Client: My target is a META domain-containing protein from Rhodobacterales: MIRSALAVLLTVLALAGCRADETVTAYGGADKIWHLQSLDGDAFQATATLTFPEPGQISGQAPCNSFTATQSAPYPWFTTGPVASTRRACPALKAETAFLTALSEMSLVEVLGDTMILSNDAGRQMVFKAAS

The starting binder is a nanobody: EVQLVESGGGVVQPGRSLRLSCAASGFTISDYNMHWVRQAPGKGLEWIGNIWRGGKTFYNPSLKSLVTISRDDSTNTLYLQMNSLRAEDTAIYYCAKLLFSPPGGKLKKGSHYWGKGTLVTVSS

Here is the predicted structure of the unmutated complex.
């Protein structure tokens, strides 16, 4: 028992490059498409989605463009890295700017069943609903 | 120890109003964003809204005109006012707080503290 526990510990140290997922992906974020419902208390007028395809990753569809970013903060913290997006022009570009700007400012994530809430200390909040 | 105790549920007629309470102990509710959620029979959890540390409130857009969240800091109590109740408002109602580890720790499984809930039945 004790020698087996020590062997397991040494094996874990040798595999230090394989880390347990501590992000929102492990706390109900994975395997869902999150649709933005409201921004700062107002119903969001365009379609925006995000997903967590792998630990540390964000992928989504903003109103005009698809985008990706990193998100490596441990739950319940949230940090969006630099956003990489396509560059389509479309009528919803103001809504897209509002979406991506708000997303980049979020610092806390909470998953409550099929509702995901992003927020920050500046009083901003984004409410998402899961779809299959 | 953190505890959340909901009360004020019961059987009410459609069109009536009801106020639910959530008594909190083991923490100061004004230091956290506090949530109301509900679960109708056979359905998933539905987020109703929250109240922030500074008192700012946010609501589920589908419920925004029907509910009001408030807080009494002197009694450490969260409230949910519901108006014009409908049969689809029949549910168990919960208050929730995000569960944090002690300072410097990681979040534990079960990311929120929940009360036992209080049942609201809207029935003629």
């Amino acid at each position: 028992m004790i020698r087996s526990a020590l062997a397991v510990l040494l094996t874990v140290l040798a595999l230090a490059g394989c880390r347990a997922d501590e992000t929102v992906t492990a706390y109900g974020g994975a395997d869902k498409i999150w649709h933005l419902q409201s921004l700062d208390g107002d119903a969001f007028q365009a379609t925006a989605t995000l997903t967590f395809p792998e630990p540390g990753q964000i992928s989504g569809q903003a109103p005009c463009n698809s985008f990706t970013a990193t998100q490596s903060a441990p739950y319940p913290w949230f940090t969006t890295g630099p956003v990489a997006s396509t560059r389509r022009a479309c009528p919803a570009l103001k809504a897209e700017t509002a979406f991506l700007t708000a997303l980049s400012e979020m610092s806390l994530v909470e998953v409550l069943g099929d509702t995901m809430i992003l927020s920050n200390d500046a009083g901003r909040q984004m409410v998402f609903k899961a779809a299959s | 120890e953190v505890q959340l105790v909901e009360s004020g549920g019961g059987v009410v007629q459609p069109g009536r109003s009801l106020r639910l309470s959530c008594a909190a102990s083991g923490f100061t509710i004004s230091d956290y964003n506090m949530h109301w959620v509900r679960q109708a029979p056979g359905k998933g959890l539905e987020w109703i809204g929250n109240i922030w540390r500074g008192g700012k409130t946010f609501y589920n857009p589908s419920l925004k005109s029907l509910v009001t969240i408030s807080r009494d800091d002197s009694t450490n109590t969260l409230y949910l006012q519901m108006n014009s109740l409908r049969a689809e408002d029949t549910a168990i109602y919960y208050c929730a707080k995000l569960l944090f580890s002690p300072p410097g720790g990681k979040l534990k499984k079960g990311s929120h503290y929940w009360g036992k809930g209080t049942l609201v039945t809207v029935s003629s």

How does it sit?

Consultant: The structures, and whether a change strengthens, weakens or maintains binding, come from computation rather than measurement. Numbering runs sequentially along each chain, without an antibody scheme.

The nanobody lies across the target's strands and neighboring loops. Its His35 and His112 hydrogen-bond to target Glu110, while framework Trp47 covers target Thr115, Ile117 and Val127. CDR2 gathers around target Gln125, and CDR3 reaches the target loop spanning Tyr75 to Trp77.

Client: What does His112→Ile do in the binder's CDR3?

Consultant: Besides bonding to target Glu110, the histidine rests against it and Leu112. The mutant is predicted to bind worse. It has no reliable pose, but isoleucine's side chain cannot hydrogen-bond, which may explain the loss.

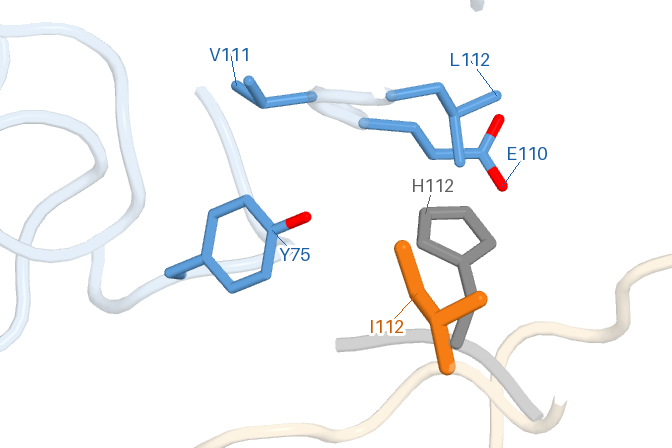
His112→Ile near target Glu110 and Leu112, with the old side chain gray, the new one orange and target residues blue. Each close-up shows one of several predicted models, with close polar atoms joined by dashes; the text counts only contacts that most of the models share.

Client: And the smaller His112→Ala?

Consultant: Removing the same ring from target Glu110 and Leu112 is again expected to hurt. The placement is uncertain, though alanine's result suggests that isoleucine's branching was not the only problem.

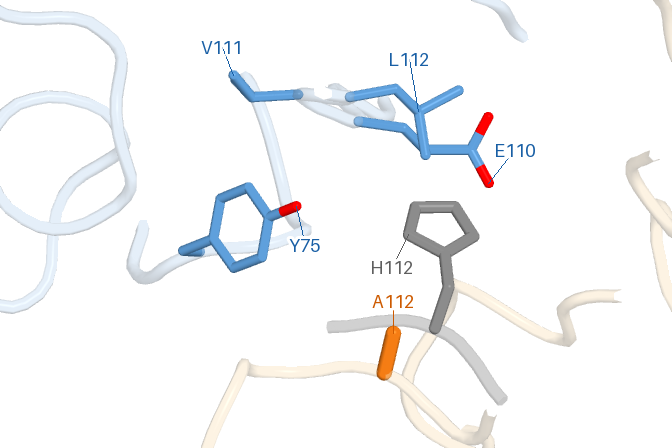
His112→Ala beside target Tyr75, Glu110, Val111 and Leu112.

Client: What about Leu107→Tyr, also in CDR3?

Consultant: The leucine lies against target Tyr27, Tyr75 and Pro76. Predicted binding stays about the same, so the starting design is kept. The pose shifts and tyrosine finds no lasting partner, hinting that leucine's contacts are dispensable.

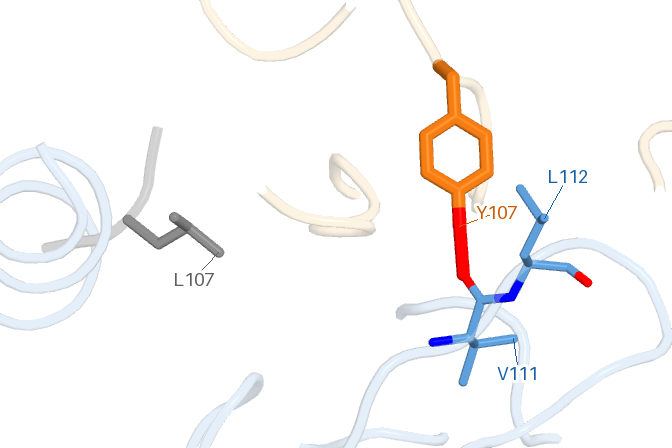
Leu107→Tyr with target Val111 and Leu112, the old binder overlaid on the new pose.

Client: How does Asn50→Pro fare in CDR2?

Consultant: The asparagine hydrogen-bonds to target Gln125. Proline is predicted to weaken binding greatly, and no dependable pose emerges. It lacks the bonding amide and may also distort the binder's backbone.

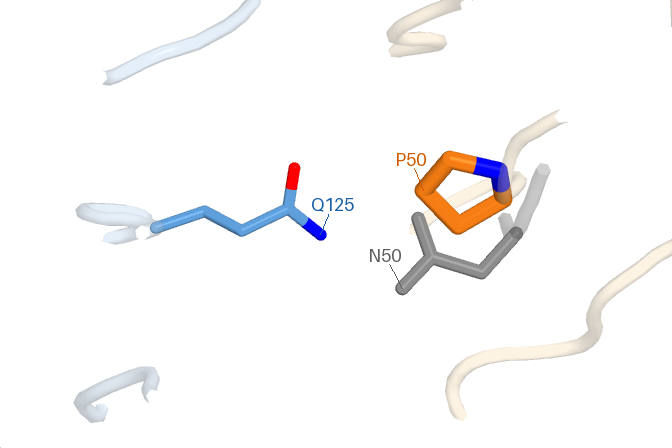
Asn50→Pro next to target Gln125.

Client: Suppose the proline goes into CDR3, as Leu107→Pro?

Consultant: This replaces the leucine touching target Tyr27, Tyr75 and Pro76. It is predicted to improve binding, making this the best design so far. Pro107 settles against target Pro76 and Trp77. Proline often packs well on aromatic rings, and its restricted backbone may steady the loop.

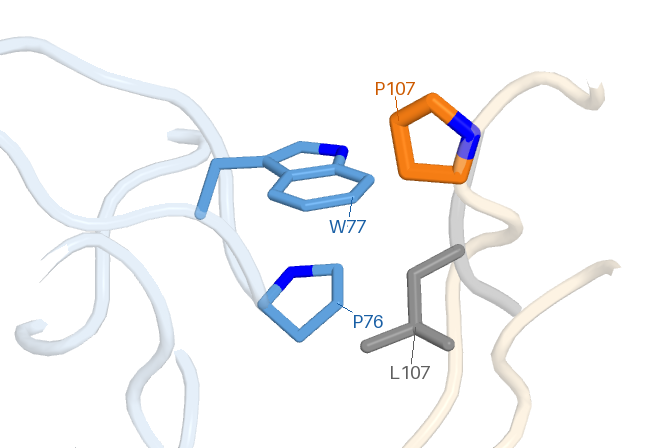
Leu107→Pro with target Pro76 and Trp77, the old binder overlaid on the new pose.

Client: With Pro107 carried forward, what does Pro102→Glu do?

Consultant: This CDR3 proline has no persistent target contact. The change is expected to hurt. Glutamate finds no partner either, while binder Pro107 leaves target Trp77 and binder Trp47 gains target Leu112. The contacts give no clear explanation, though the loop may become looser.

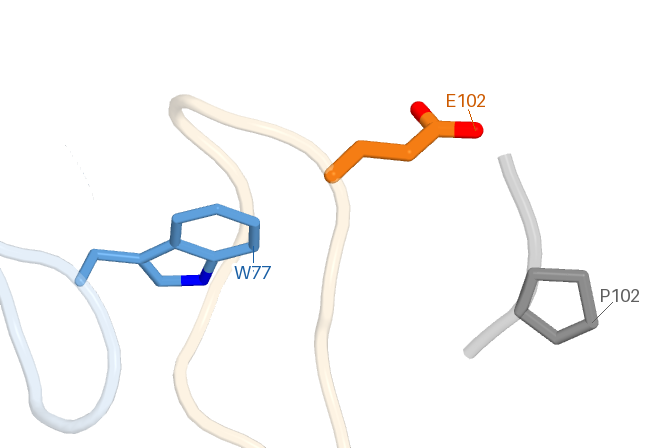
Pro102→Glu with target Trp77, the old binder overlaid on the new pose.

Client: What about Asn50→Gln?

Consultant: That lengthens the side chain bonded to target Gln125. Binding is predicted to be essentially unchanged, so Asn50 stays. Glutamine preserves the bond, although binder Trp52 loses its own to Gln125. Either amide seems to serve here.

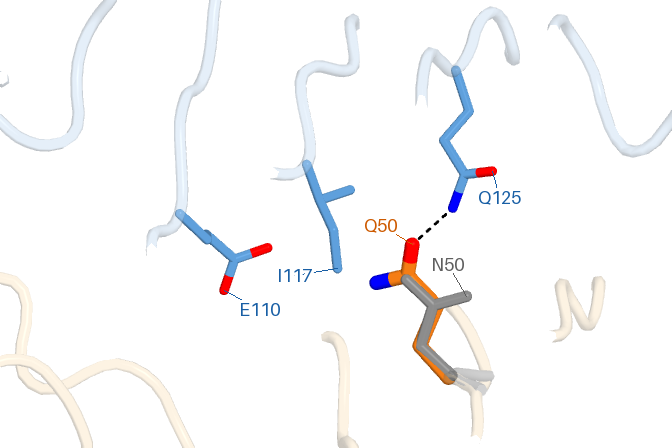
Asn50→Gln among target Glu110, Ile117 and Gln125.

Client: And Phe58→Asn in CDR2?

Consultant: The ring lies over target Asp40, Gly41 and Gln125. This mutant is predicted to bind far worse. Its pose is unresolved, but a small polar group probably cannot replace a broad face resting on the backbone that glycine leaves exposed.

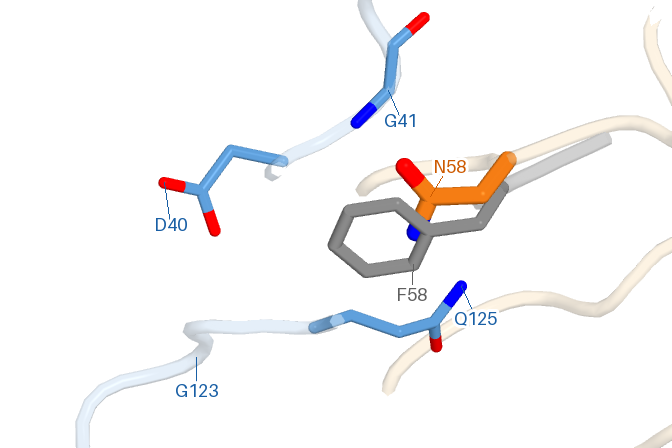
Phe58→Asn near target Asp40, Gly41 and Gln125.

Client: How does His112→Ile fare now that Pro107 is present?

Consultant: The histidine still bonds to target Glu110 and touches Leu112. Here its replacement is predicted to impair binding severely, again without a trustworthy pose. Pro107 apparently cannot compensate for the missing histidine.

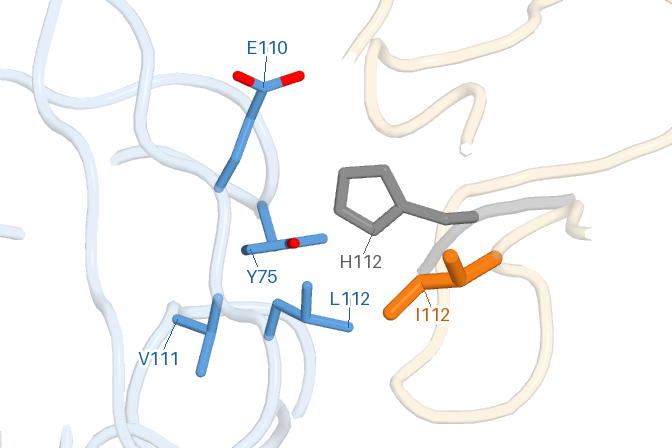
His112→Ile alongside target Tyr75, Glu110, Val111 and Leu112.

Client: What happens with Trp52→Val in CDR2?

Consultant: The tryptophan covers target Ser119, Asn120, Gly123 and Arg124 and hydrogen-bonds to Gln125. Valine is predicted to strengthen binding, and joins Pro107 in the best design so far. It only grazes target Gln125, and binder Pro107 loses target Trp77, so contacts do not explain the gain. Perhaps the bulky ring fits awkwardly against this target loop.

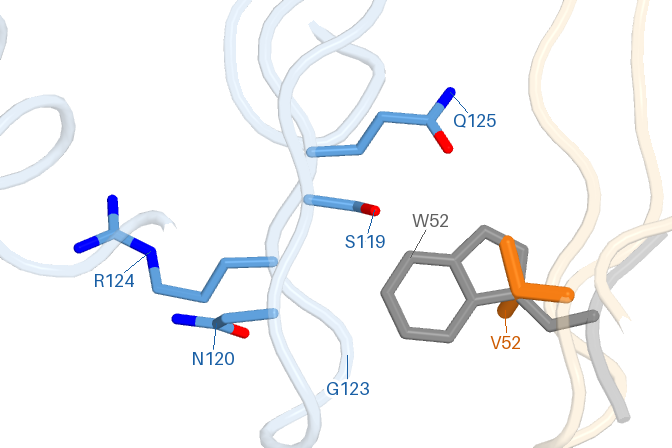
Trp52→Val beside target Ser119, Asn120, Gly123, Arg124 and Gln125.

Client: From there, what does His35→Asp do in CDR1?

Consultant: This histidine bonds to target Glu110 and leans on Leu112. The mutant is predicted to bind worse. Aspartate puts a negative charge close to Glu110, making repulsion the likely cause, and binder His112 also loses its packing against target Leu112.

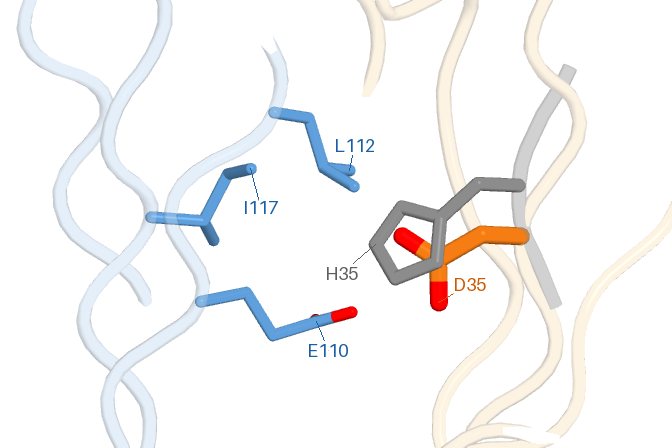
His35→Asp near target Glu110, Leu112 and Ile117.

Client: What about a polar replacement for the other histidine, His112→Asn?

Consultant: It exchanges the ring at target Glu110 and Leu112 for a shorter amide, and is expected to hurt badly. Asparagine holds no stable contact, binder Leu98 loses target Pro76, and binder Ser111 stops packing against target Tyr75. Together with isoleucine and alanine, this suggests that the site needs histidine's reach and shape as well as its polarity.

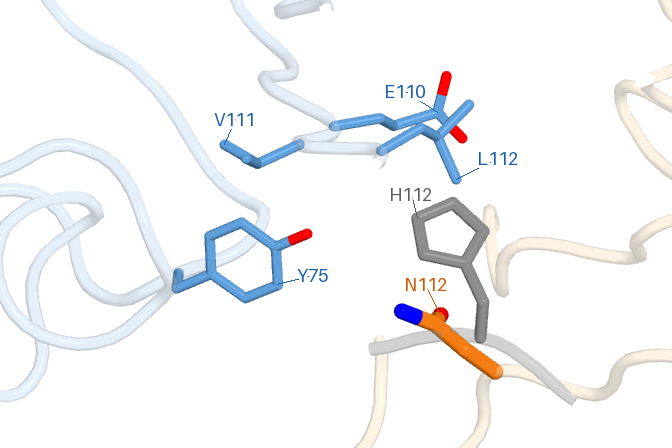
His112→Asn with target Tyr75, Glu110 and Leu112.

Client: And Phe100→Ala in CDR3?

Consultant: The phenylalanine sits against target Pro76 and Trp77. Predicted binding holds roughly level, and the change is not kept. Alanine makes no regular contact, but binder Asn33 gains a bond to target Ser119 and binder His35 gains packing against target Glu110. These may offset the loss, or the ring may contribute little.

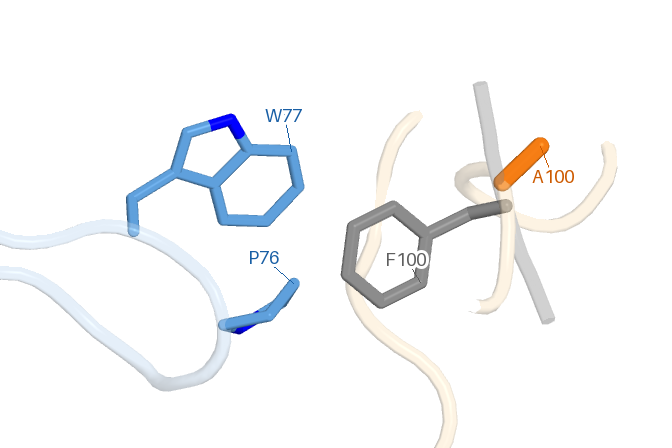
Phe100→Ala beside target Pro76 and Trp77.

Client: How about Asn33→Arg in CDR1?

Consultant: In the best design so far, Asn33 hydrogen-bonds to target Glu110. Arginine is predicted to weaken binding. It bonds to target Ser119 and forms no salt bridge with Glu110, perhaps because it is too long to place its charge there.

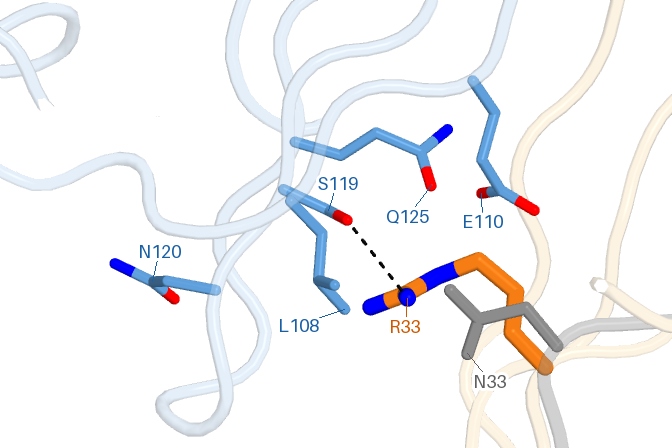
Asn33→Arg among target Leu108, Glu110 and Ser119.

Client: What does Phe58→Leu do?

Consultant: It puts another hydrophobic group in place of the ring on target Asp40, Gly41 and Gln125. The mutant is predicted to bind far worse. Leucine keeps Asp40 and Gln125 but misses Gly41, and binder His112 loses its bond to target Glu110. As with asparagine, the missing flat ring seems to matter, possibly for seating the whole binder.

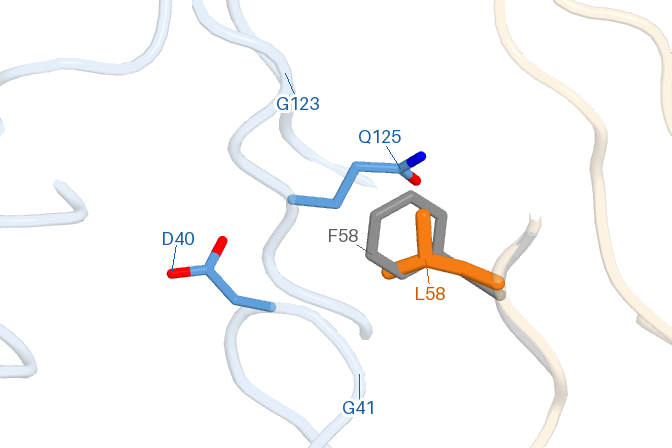
Phe58→Leu next to target Asp40, Gly41 and Gln125.

Client: And Asn33→Val?

Consultant: This removes the amide bonded to target Glu110 and is predicted to impair binding. Valine has no consistent partner, and binder Phe100 loses target Pro76. Both replacements of Asn33 give up the Glu110 bond, a plausible shared cause.

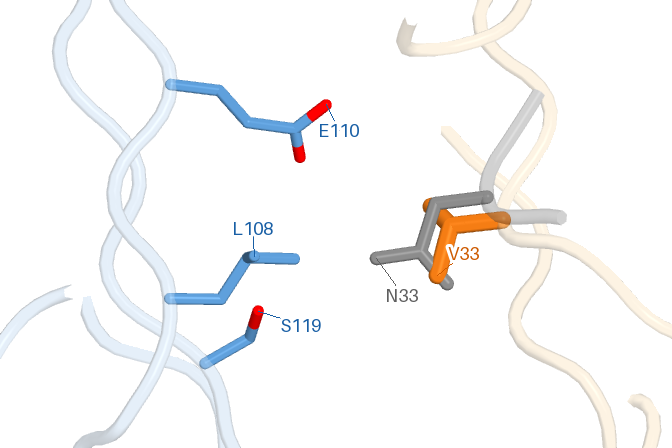
Asn33→Val near target Leu108, Glu110 and Ser119.

Client: What about Val52→Met together with Leu99→Phe?

Consultant: Val52 just brushes target Gln125, while Leu99 in CDR3 has no sustained target contact. The pair is predicted to improve binding greatly, and both enter the best design so far. Met52 rests on target Gly123, as binder Lys56 now does, while Phe99 still has no steady partner. Flexible methionine may suit that target loop, and phenylalanine may support CDR3 internally, but neither change appears alone, so neither can take the credit.

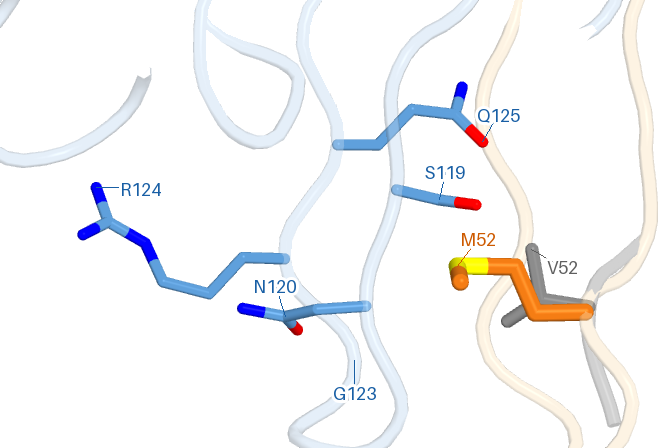
Val52→Met with target Ser119, Gly123 and Gln125.

Client: How does Leu98→Tyr fare in that design?

Consultant: This CDR3 leucine nestles among target Pro76, Leu108 and Glu110. The change is expected to hurt. Tyrosine retains only Glu110, and binder Asn33 loses its bond to that glutamate. The larger ring probably fits poorly and disturbs its neighbors.

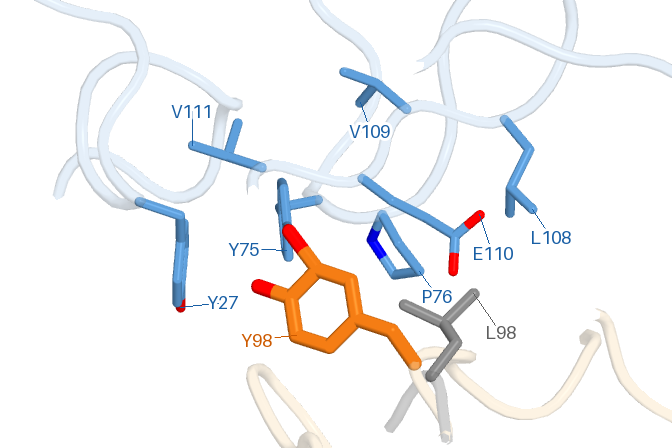
Leu98→Tyr among target Pro76, Leu108 and Glu110.

Client: Which design comes out best overall?

Consultant: The one carrying Val52→Met at the original tryptophan position, Leu99→Phe and Leu107→Pro. It is predicted to bind far better than the starting design, with a confidently modelled interface.

Its sequence is: EVQLVESGGGVVQPGRSLRLSCAASGFTISDYNMHWVRQAPGKGLEWIGNIMRGGKTFYNPSLKSLVTISRDDSTNTLYLQMNSLRAEDTAIYYCAKLFFSPPGGKPKKGSHYWGKGTLVTVSS

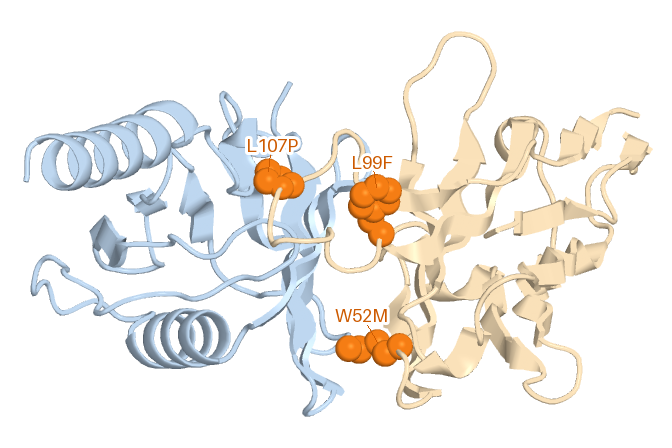
The whole final complex, with the target pale blue, the binder pale orange and side chains that differ from the start as orange spheres.

Client: So what does this target want from a binder?

Consultant: The predictions favor well-placed hydrogen-bonding side chains around target Glu110, supplied by binder Asn33, His35 and especially His112, with a compact hydrophobic Leu98 alongside. They also favor the flat ring of binder Phe58 over target Asp40 and Gly41, and an amide at binder position 50 facing target Gln125. Framework Trp47 and Trp114 cover largely hydrophobic target strands, although no mutant tests them.

There is more freedom at binder positions 52, 100 and 107. Valine is favored over tryptophan at 52, and methionine paired with Phe99 more still. Proline is favored at 107, perhaps for loop shape, since its target partners vary and end up as Glu22 and Tyr27.

For predicted binding, avoid negative charge beside target Glu110 and replacements that give up its hydrogen bonds. In the binder, also avoid losing the ring at 58, putting proline at 50 or tyrosine at 98, and trading Pro102 for glutamate.